Designing a nanobody against a 4Fe-4S ferredoxin-type protein

The target is a 4Fe-4S ferredoxin-type domain-containing protein from Eubacteriales, and the sequence shown may be just one domain of it.

Target sequence: MKNDFRGNCVYCGHCQPCPSEIDIATVNKYMDIARLTPEHVPPSIKSHYQNLLHRGDECIGCRSCEKRCPFGVPVIENMAEASRVFGMGGNKASAE

Starting nanobody: EVQLVESGGGLVQAGGSLRLSCVASGIISYSTHHAWYRQPPGNERDWVATIRGDKIYYADSVKGRFTVSRDNAKNTLYLQMNSLEPEDTATYYCWDLYNNIWGQGTLVTVSS

A model of the two together, with the target as the first chain:
Amino acid sequence: MKNDFRGNCVYCGHCQPCPSEIDIATVNKYMDIARLTPEHVPPSIKSHYQNLLHRGDECIGCRSCEKRCPFGVPVIENMAEASRVFGMGGNKASAE
Amino acid sequence: EVQLVESGGGLVQAGGSLRLSCVASGIISYSTHHAWYRQPPGNERDWVATIRGDKIYYADSVKGRFTVSRDNAKNTLYLQMNSLEPEDTATYYCWDLYNNIWGQGTLVTVSS
């Protein structure tokens, strides 16, 4: 039996704190928007993602967020997917 | 083909040590984002440690006992496990966070 259903983020913030300081709710929101038009992700959403201080590629996989989430959101998978959809961000504060 | 292959698991008595290896091949040999997870029998996978670039992060339950290191020339990630406890019994997995690729796992059994 296959369990493909995952909970959806309601942007409540109970997942915080994140050790990488990722604004998880905001990244999840941008992913929800991107999933509405997967063939053409709006350029404005890509730009907003790139302007985040900490982006999905900074996730360390610690699962602290998923343990706090009452809705079963697959946060780590969402962070990895955001990195693939929106790309790796530029760093103004540090190299690489 | 891109693969992660774990090895080094086995049976050890409480207080003992083991070193696990995770060998990366193919495109993921360029990745600097790897994690160790473990799945105790009958339980969910849980996080153990992450290496991300030069930084290493540990779960509280393993801090001071487990050490991650990496040999970039061999594309190998290591997990040195000391002062093992029966609660450390699990299948240990290596995970490439960036590519979302898991190894097949290596079993560690710690007897009391």
């Amino acid at each position: 039996m296959k369990n493909d259903f995952r909970g959806n983020c309601v942007y409540c913030g109970h997942c915080q704190p994140c050790p990488s300081e990722i604004d998880i709710a905001t990244v999840n929101k941008y992913m929800d928007i991107a999933r509405l038009t997967p063939e053409h992700v709006p350029p404005s959403i890509k730009s907003h993602y790139q302007n985040l201080l900490h982006r999905g590629d900074e996730c360390i996989g610690c699962r602290s967020c998923e343990k706090r989430c009452p809705f079963g959101v697959p946060v780590i998978e969402n962070m990895a997917e955001a990195s693939r959809v929106f790309g790796m961000g530029g760093n103004k504060a540090s190299a690489e | 083909e891109v693969q992660l292959v774990e090895s080094g698991g086995g049976l050890v008595q409480a207080g003992g040590s083991l070193r696990l290896s995770c060998v990366a091949s193919g495109i993921i040999s360029y990745s600097t984002h790897h994690a160790w997870y473990r799945q105790p029998p009958g339980n969910e996978r849980d996080w153990v440690a992450t290496i991300r670039g030069d930084k290493i992060y540990y779960a509280d339950s393993v801090k001071g006992r487990f050490t991650v290191s990496r040999d970039n020339a061999k594309n190998t990630l290591y997990l040195q496990m000391n002062s093992l406890e029966p609660e450390d019994t699990a299948t240990y997995y290596c995970w490439d966070l960036y590519n979302n690729i898991w190894g097949q796992g290596t079993l560690v059994t710690v007897s009391s």

The site centers on a target loop, C59 to R63, with neighboring helices and a further loop bearing M88. In the starting design, nanobody framework residues Y37 and E44 to W47 meet the central loop, with E44 and D46 forming salt bridges to target R63 and D46 another to target K67. The binding loops CDR2 and CDR3 add contacts with target E58, I60, I76 and M88.

All structures and binding outcomes here are computed, and none has been tested by experiment. Each variant is built on and compared with the reference, the best design so far. Mutations are always in the nanobody, which is numbered sequentially rather than by an antibody scheme.

1. What does S29Y, in CDR1, do to predicted binding? Result: It is essentially unchanged. S29 has no stable contact with the target, whereas the tyrosine rests against target N91 and K92. These lie near the end of the target chain, and touching such a peripheral stretch may be worth little. The reference keeps S29.

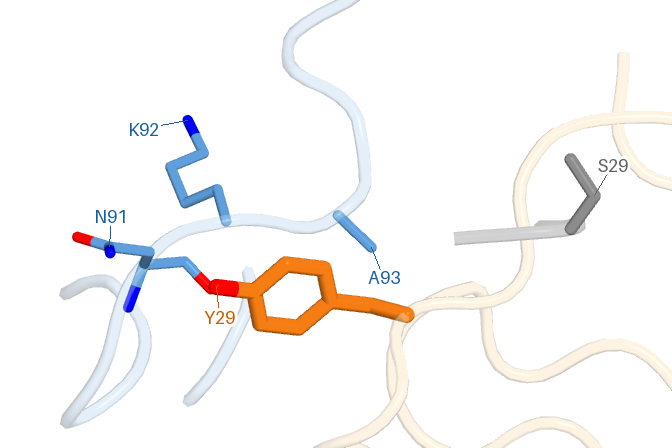
S29Y near target N91, K92 and A93, with the old binder laid onto the new pose; the old side chain is gray, the new one orange and the target blue. Only one of the repeated predictions is pictured each time, with dashes for its possible hydrogen bonds; the discussion ignores those that don't recur across predictions.

2. How does T50W, in CDR2, fare? Result: The variant comes out behind in the prediction and is dropped. T50 lies against target I60 and hydrogen-bonds to its backbone. With tryptophan, the model finds no reliable binding arrangement. The large ring plausibly cannot fit where a small hydroxyl-bearing side chain approaches the target's main chain.

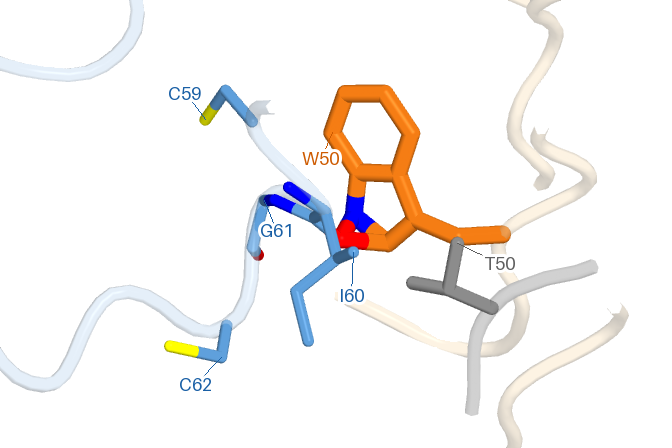
T50W beside target C59, I60, G61 and C62.

3. What follows from R52I, also in CDR2? Result: The calculation has no real preference, so R52 stays. The arginine lies along target E58, while the isoleucine turns to target I60, and nanobody Y98 picks up contacts with target S83 and R84. A nonpolar neighbor suits I60 chemically, but the exchange appears to be an even one.

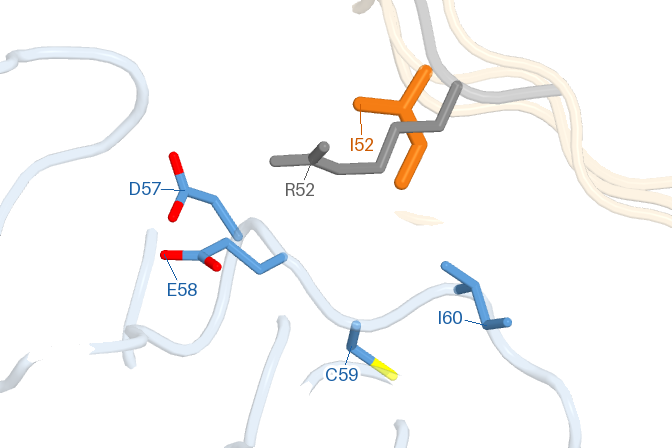
R52I with target D57, E58, C59 and I60.

4. How does T50M+Y57L+Y98Q, spanning CDR2 and CDR3, compare? Result: Predicted binding is weaker, and the mutations are set aside. In the reference, T50 and Y57 both touch target I60, and Y98 touches target M88. The variant gives up a hydrogen-bonding threonine and both aromatic rings, and it cannot be placed on the target with confidence. This comparison cannot apportion the loss.

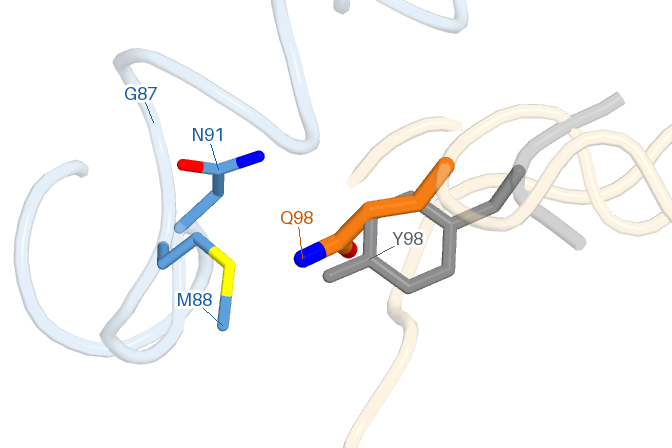
Y98Q near target G87, M88 and N91.

5. What about R52N+Y57S+L97I, in the same two loops? Result: This variant is less likely to bind, by the model, and is not kept. R52 ordinarily contacts target E58, while Y57 and L97 flank target I60. No dependable pose emerges after the change. Shorter polar side chains and a differently branched one may leave I60 poorly covered, though no single mutation can be blamed.

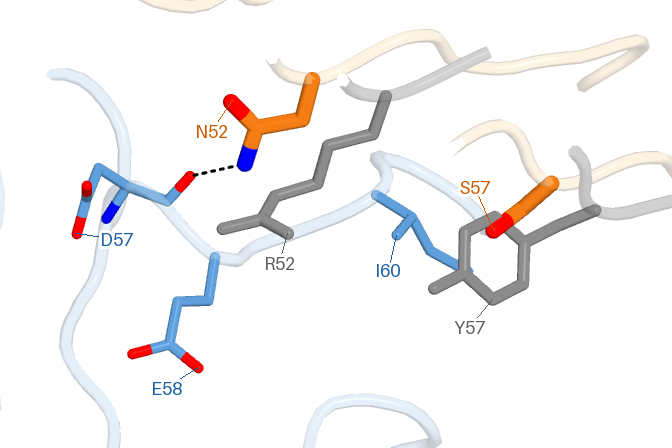
R52N and Y57S with target D57, E58 and I60.

6. What does T50M do by itself? Result: It is disfavored by the calculation, and the reference stands. Methionine is flexible, but it is longer than threonine and has no hydroxyl to offer the backbone of target I60. The pose is again uncertain. This mutation is thus harmful without the others in variant 4, which does not show that they are harmless.

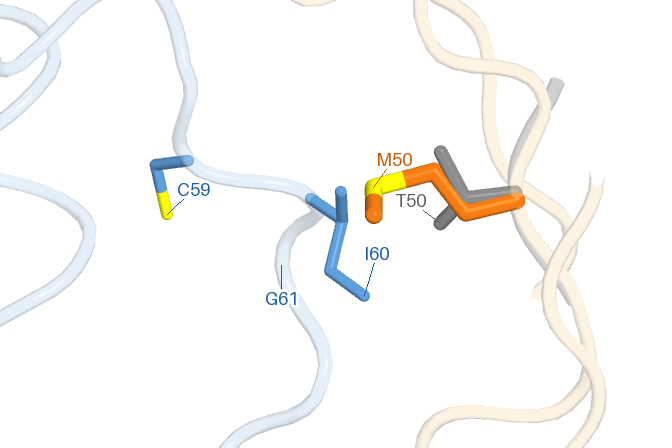
T50M by target C59, I60 and G61, with the variant laid onto the earlier design's pose.

7. How does Y57I, in CDR2, affect the prediction? Result: Predicted binding is weaker, so Y57 is retained. The tyrosine presses against target I60, and with isoleucine the model no longer settles on a credible complex. Being hydrophobic is apparently not enough here, and the ring's reach or flat face may be what matters.

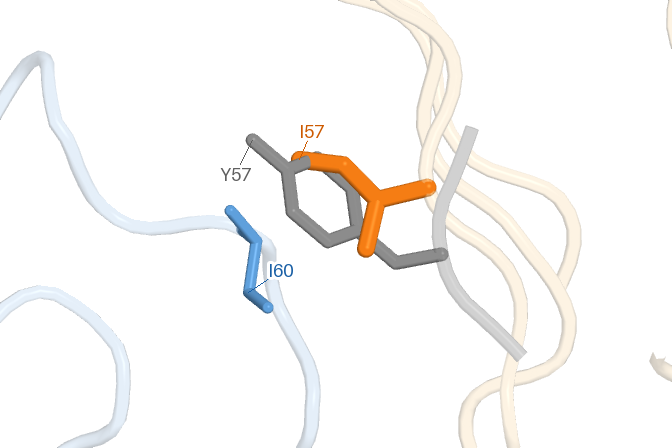
Y57I next to target I60.

8. Where does T50I leave the design? Result: It comes out behind in the prediction and is discarded. Isoleucine branches close to the main chain, as threonine does, but is larger and cannot make the hydrogen bond to target I60. No trustworthy pose is found, which suggests that similar branching cannot replace a small polar group.

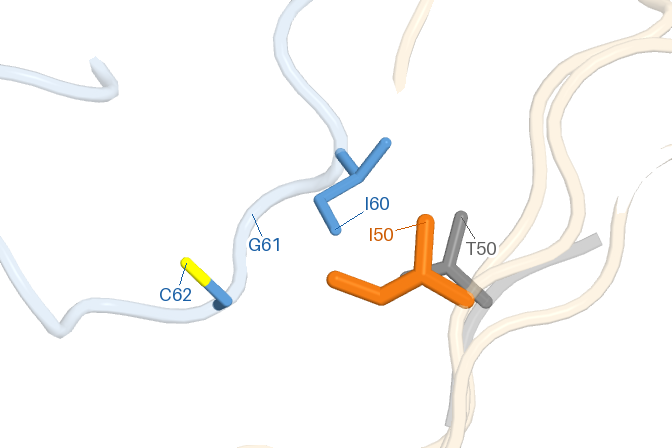
T50I by target I60, G61 and C62, with the variant laid onto the earlier design's pose.

9. What is the effect of H33L+R52I+N100Q, one mutation in each CDR? Result: The variant is about level in the prediction, and the reference is unchanged. H33 only grazes target D57, and leucine makes no lasting contact. Position 52 again trades target E58 for I60. N100 just brushes target R84, whereas the longer glutamine rests on target A80. The nanobody shifts and its Y98 meets target R84, but the rearrangement brings no evident net gain.

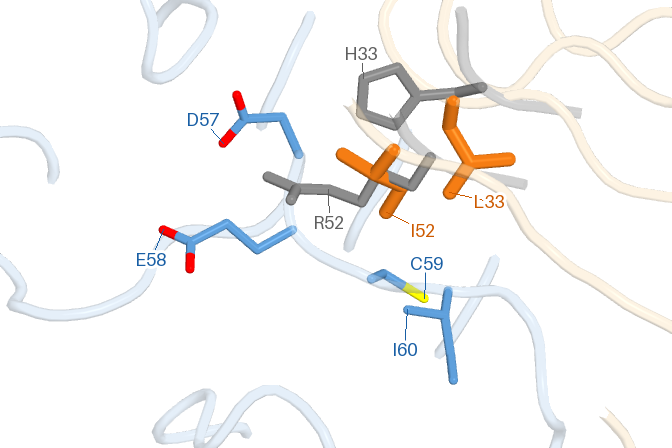
R52I and H33L with target D57, E58, C59 and I60.

10. How does L97F, in CDR3, fare? Result: Predicted binding is stronger, and this variant becomes the reference. Leucine touches target I60, but phenylalanine settles among target D57, C59, M79 and A80. The pose shifts, and nanobody H33 gains a hydrogen bond to the backbone of target C59. The ring probably fills a partly nonpolar recess between loop and helix that leucine leaves unused.

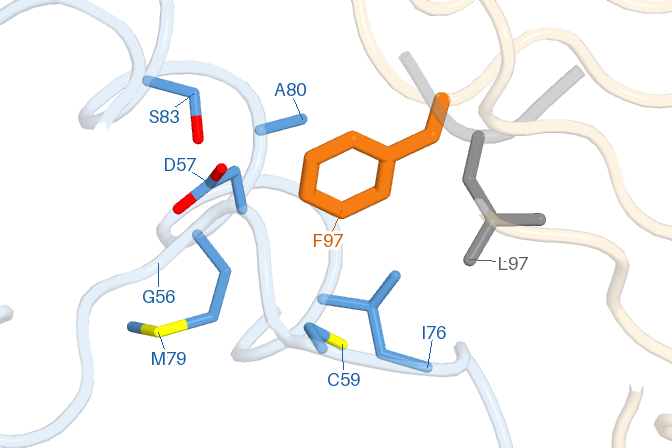
L97F among target G56, D57, C59, I76, M79, A80 and S83.

11. What happens with R52V+F97W+Y98Q? Result: The variant is far less likely to bind, by the model, and is dropped. Valine loses the contact that R52 makes with target E58. Tryptophan stays near target D57, M79 and A80, but touches G56 instead of C59. In the current reference, Y98 lies against target S83 and M88 and hydrogen-bonds through its own backbone to R84, whereas glutamine only skims R84 and M88. Thinner packing at positions 52 and 98 is a plausible cause, but the tryptophan's share is unknown.

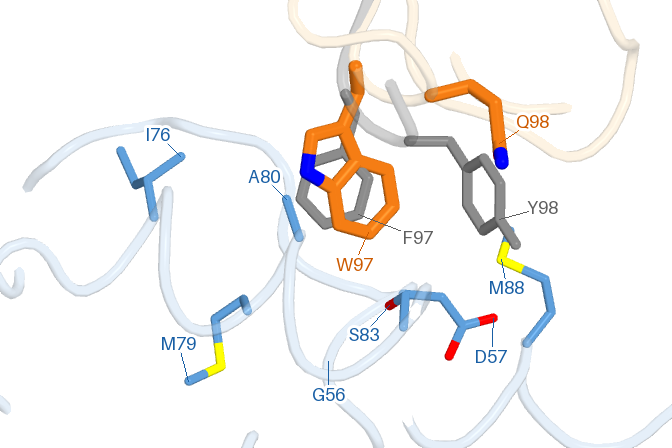
F97W and Y98Q with target G56, D57, I76, M79, A80, S83 and M88.

12. How does H33Y, in CDR1, compare? Result: The calculation disfavors it, and it is not carried forward. H33 now hydrogen-bonds to the backbone of target D57 and C59. Tyrosine bonds to the backbone of C59 and I60 and leans on C59, while nanobody R52 gains a bond to the backbone of target E58. However, F97 loses its contact with target C59, so the larger ring may be crowding it out.

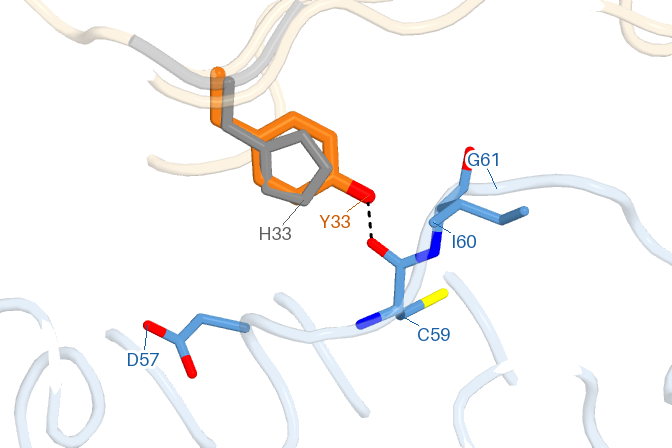
H33Y beside target D57, C59, I60 and G61.

13. And H33S at the same position? Result: This variant comes out ahead in the prediction and is the new reference. Serine keeps the hydrogen bond to the backbone of target C59, gives up the one to D57 and touches I60. Nanobody W95 reaches target G61 and R52 bonds to the backbone of target E58, although W47 loses a bond to the backbone of target I60. A small hydroxyl-bearing side chain seems to let the central loop sit more snugly.

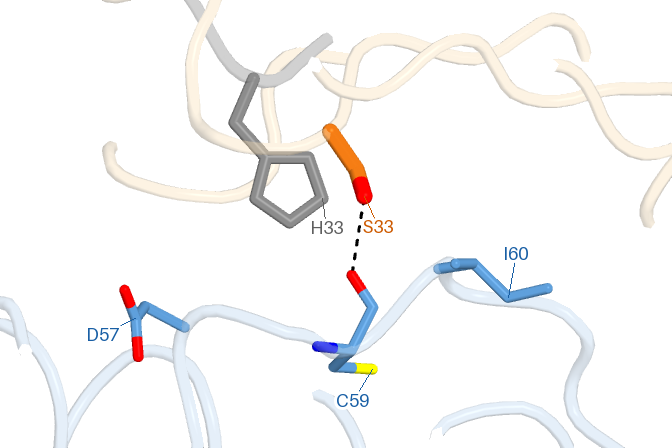
H33S beside target D57, C59 and I60.

14. What does N100H, in CDR3, do? Result: The variant is more likely to bind, by the model, and replaces the reference. Asparagine is only marginally in touch with target E77 and R84, while histidine rests against E77. Its polar ring presumably offers a broader surface suited to this acidic helix residue. The gain comes despite nanobody R52 losing its bond to the backbone of target E58.

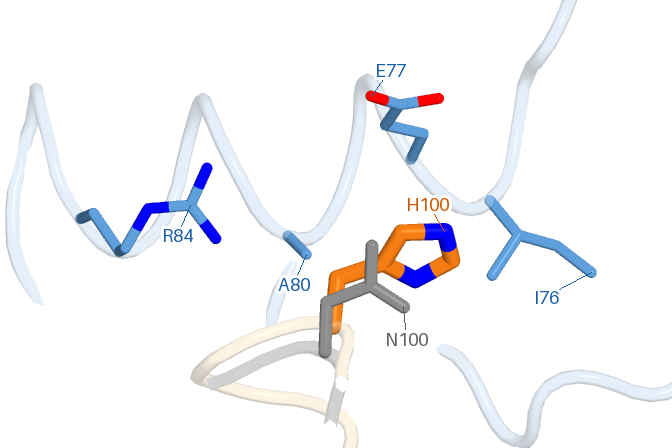
N100H with target I76, E77, A80 and R84.

15. How does S29Y+T32V+G53R, in CDR1 and CDR2, fare? Result: It is favored by the calculation, and all three mutations are carried forward. S29 and T32 make only glancing contact with target M88, whereas tyrosine and valine both sit against it, as suits a nonpolar methionine. G53 has no steady partner, and the arginine merely brushes target G89. Nanobody R52 gains a bond to the backbone of target D57 and H100 reaches target I76, while Y98 leaves target S83. Better enclosure of M88 is a likely explanation, but the credit belongs to the set, and S29Y alone makes no difference on the starting design.

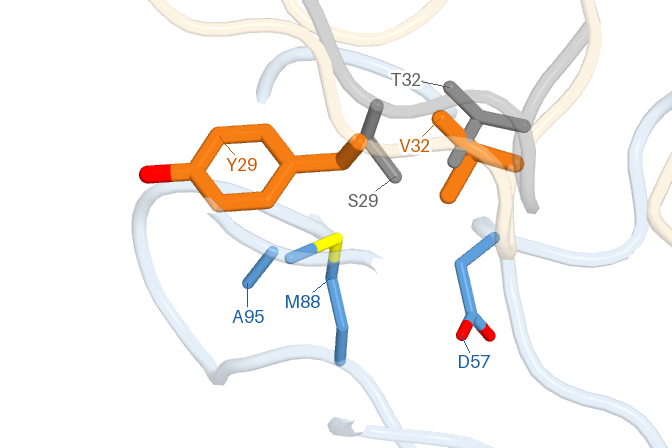
T32V and S29Y with target D57, M88 and A95.

16. What follows from Y98N, in CDR3? Result: Predicted binding is much weaker, so Y98 stays. Asparagine preserves the hydrogen bond from the nanobody's backbone to target R84, but not the ring's packing against target R84 and M88. Nanobody Y29 also loses target M88, and S33 loses target I60. A new salt bridge between R52 and target D57 does not compensate. The ring appears to support the surrounding contacts as well as making its own.

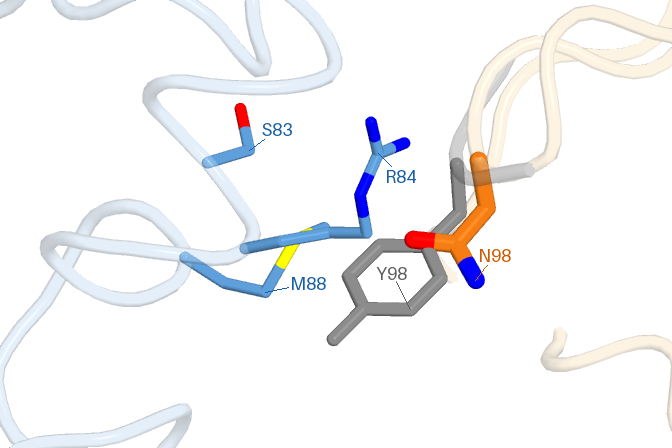
Y98N with target S83, R84 and M88.

17. How does T50N, in CDR2, compare? Result: It comes out far behind in the prediction and is rejected. Asparagine still touches target I60 but loses threonine's hydrogen bond to that backbone, even as nanobody W47 regains one. Polarity alone is therefore apparently insufficient. Taken with tryptophan, methionine and isoleucine, this suggests that the position needs threonine's compact shape and precisely placed hydroxyl.

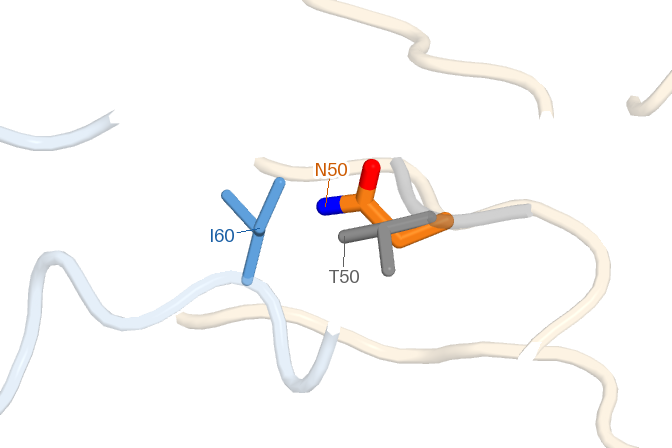
T50N next to target I60.

The best design overall is variant 15, which carries S29Y+T32V+H33S+G53R+L97F+N100H. It comes out far ahead of the starting nanobody in the prediction, and its interface is modelled with confidence.

Final sequence: EVQLVESGGGLVQAGGSLRLSCVASGIIYYSVSHAWYRQPPGNERDWVATIRRDKIYYADSVKGRFTVSRDNAKNTLYLQMNSLEPEDTATYYCWDFYNHIWGQGTLVTVSS

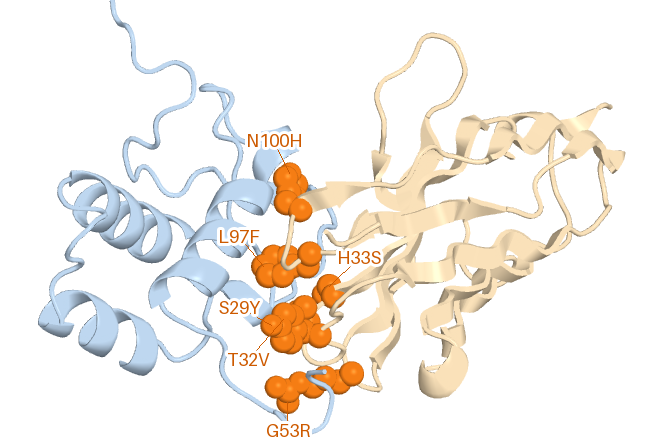
The whole final complex, with the target pale blue, the binder pale orange and the side chains that differ from the start shown as orange spheres.

At the target's central loop, the predictions favor small hydroxyl-bearing side chains that reach the backbone: nanobody S33 for target C59, and T50 for target I60. Nanobody W47 and Y57 supply aromatic cover for I60. The framework also holds target G61 through Y37 and pairs the acidic E44 and D46 with the target's basic patch at R63 and K67, although these positions are never varied here.

Beyond that loop, the predictions favor rings. Nanobody F97 fits among target G56, D57, C59, M79 and A80, and H100 lies against target I76 and E77, with W95 also on I76. Y98 covers target R84 and M88, with Y29 and V32 joining it around the methionine. Position 52 is more permissive, accepting isoleucine as well as arginine in the starting design.

The calculation argues against replacing T50 with bulkier, nonpolar or amide side chains, placing tyrosine at position 33, or trading the rings of Y57 and Y98 for smaller groups. It also gives little reason to pursue a peripheral contact or an extra salt bridge for its own sake, especially at the expense of packing around target I60 and M88.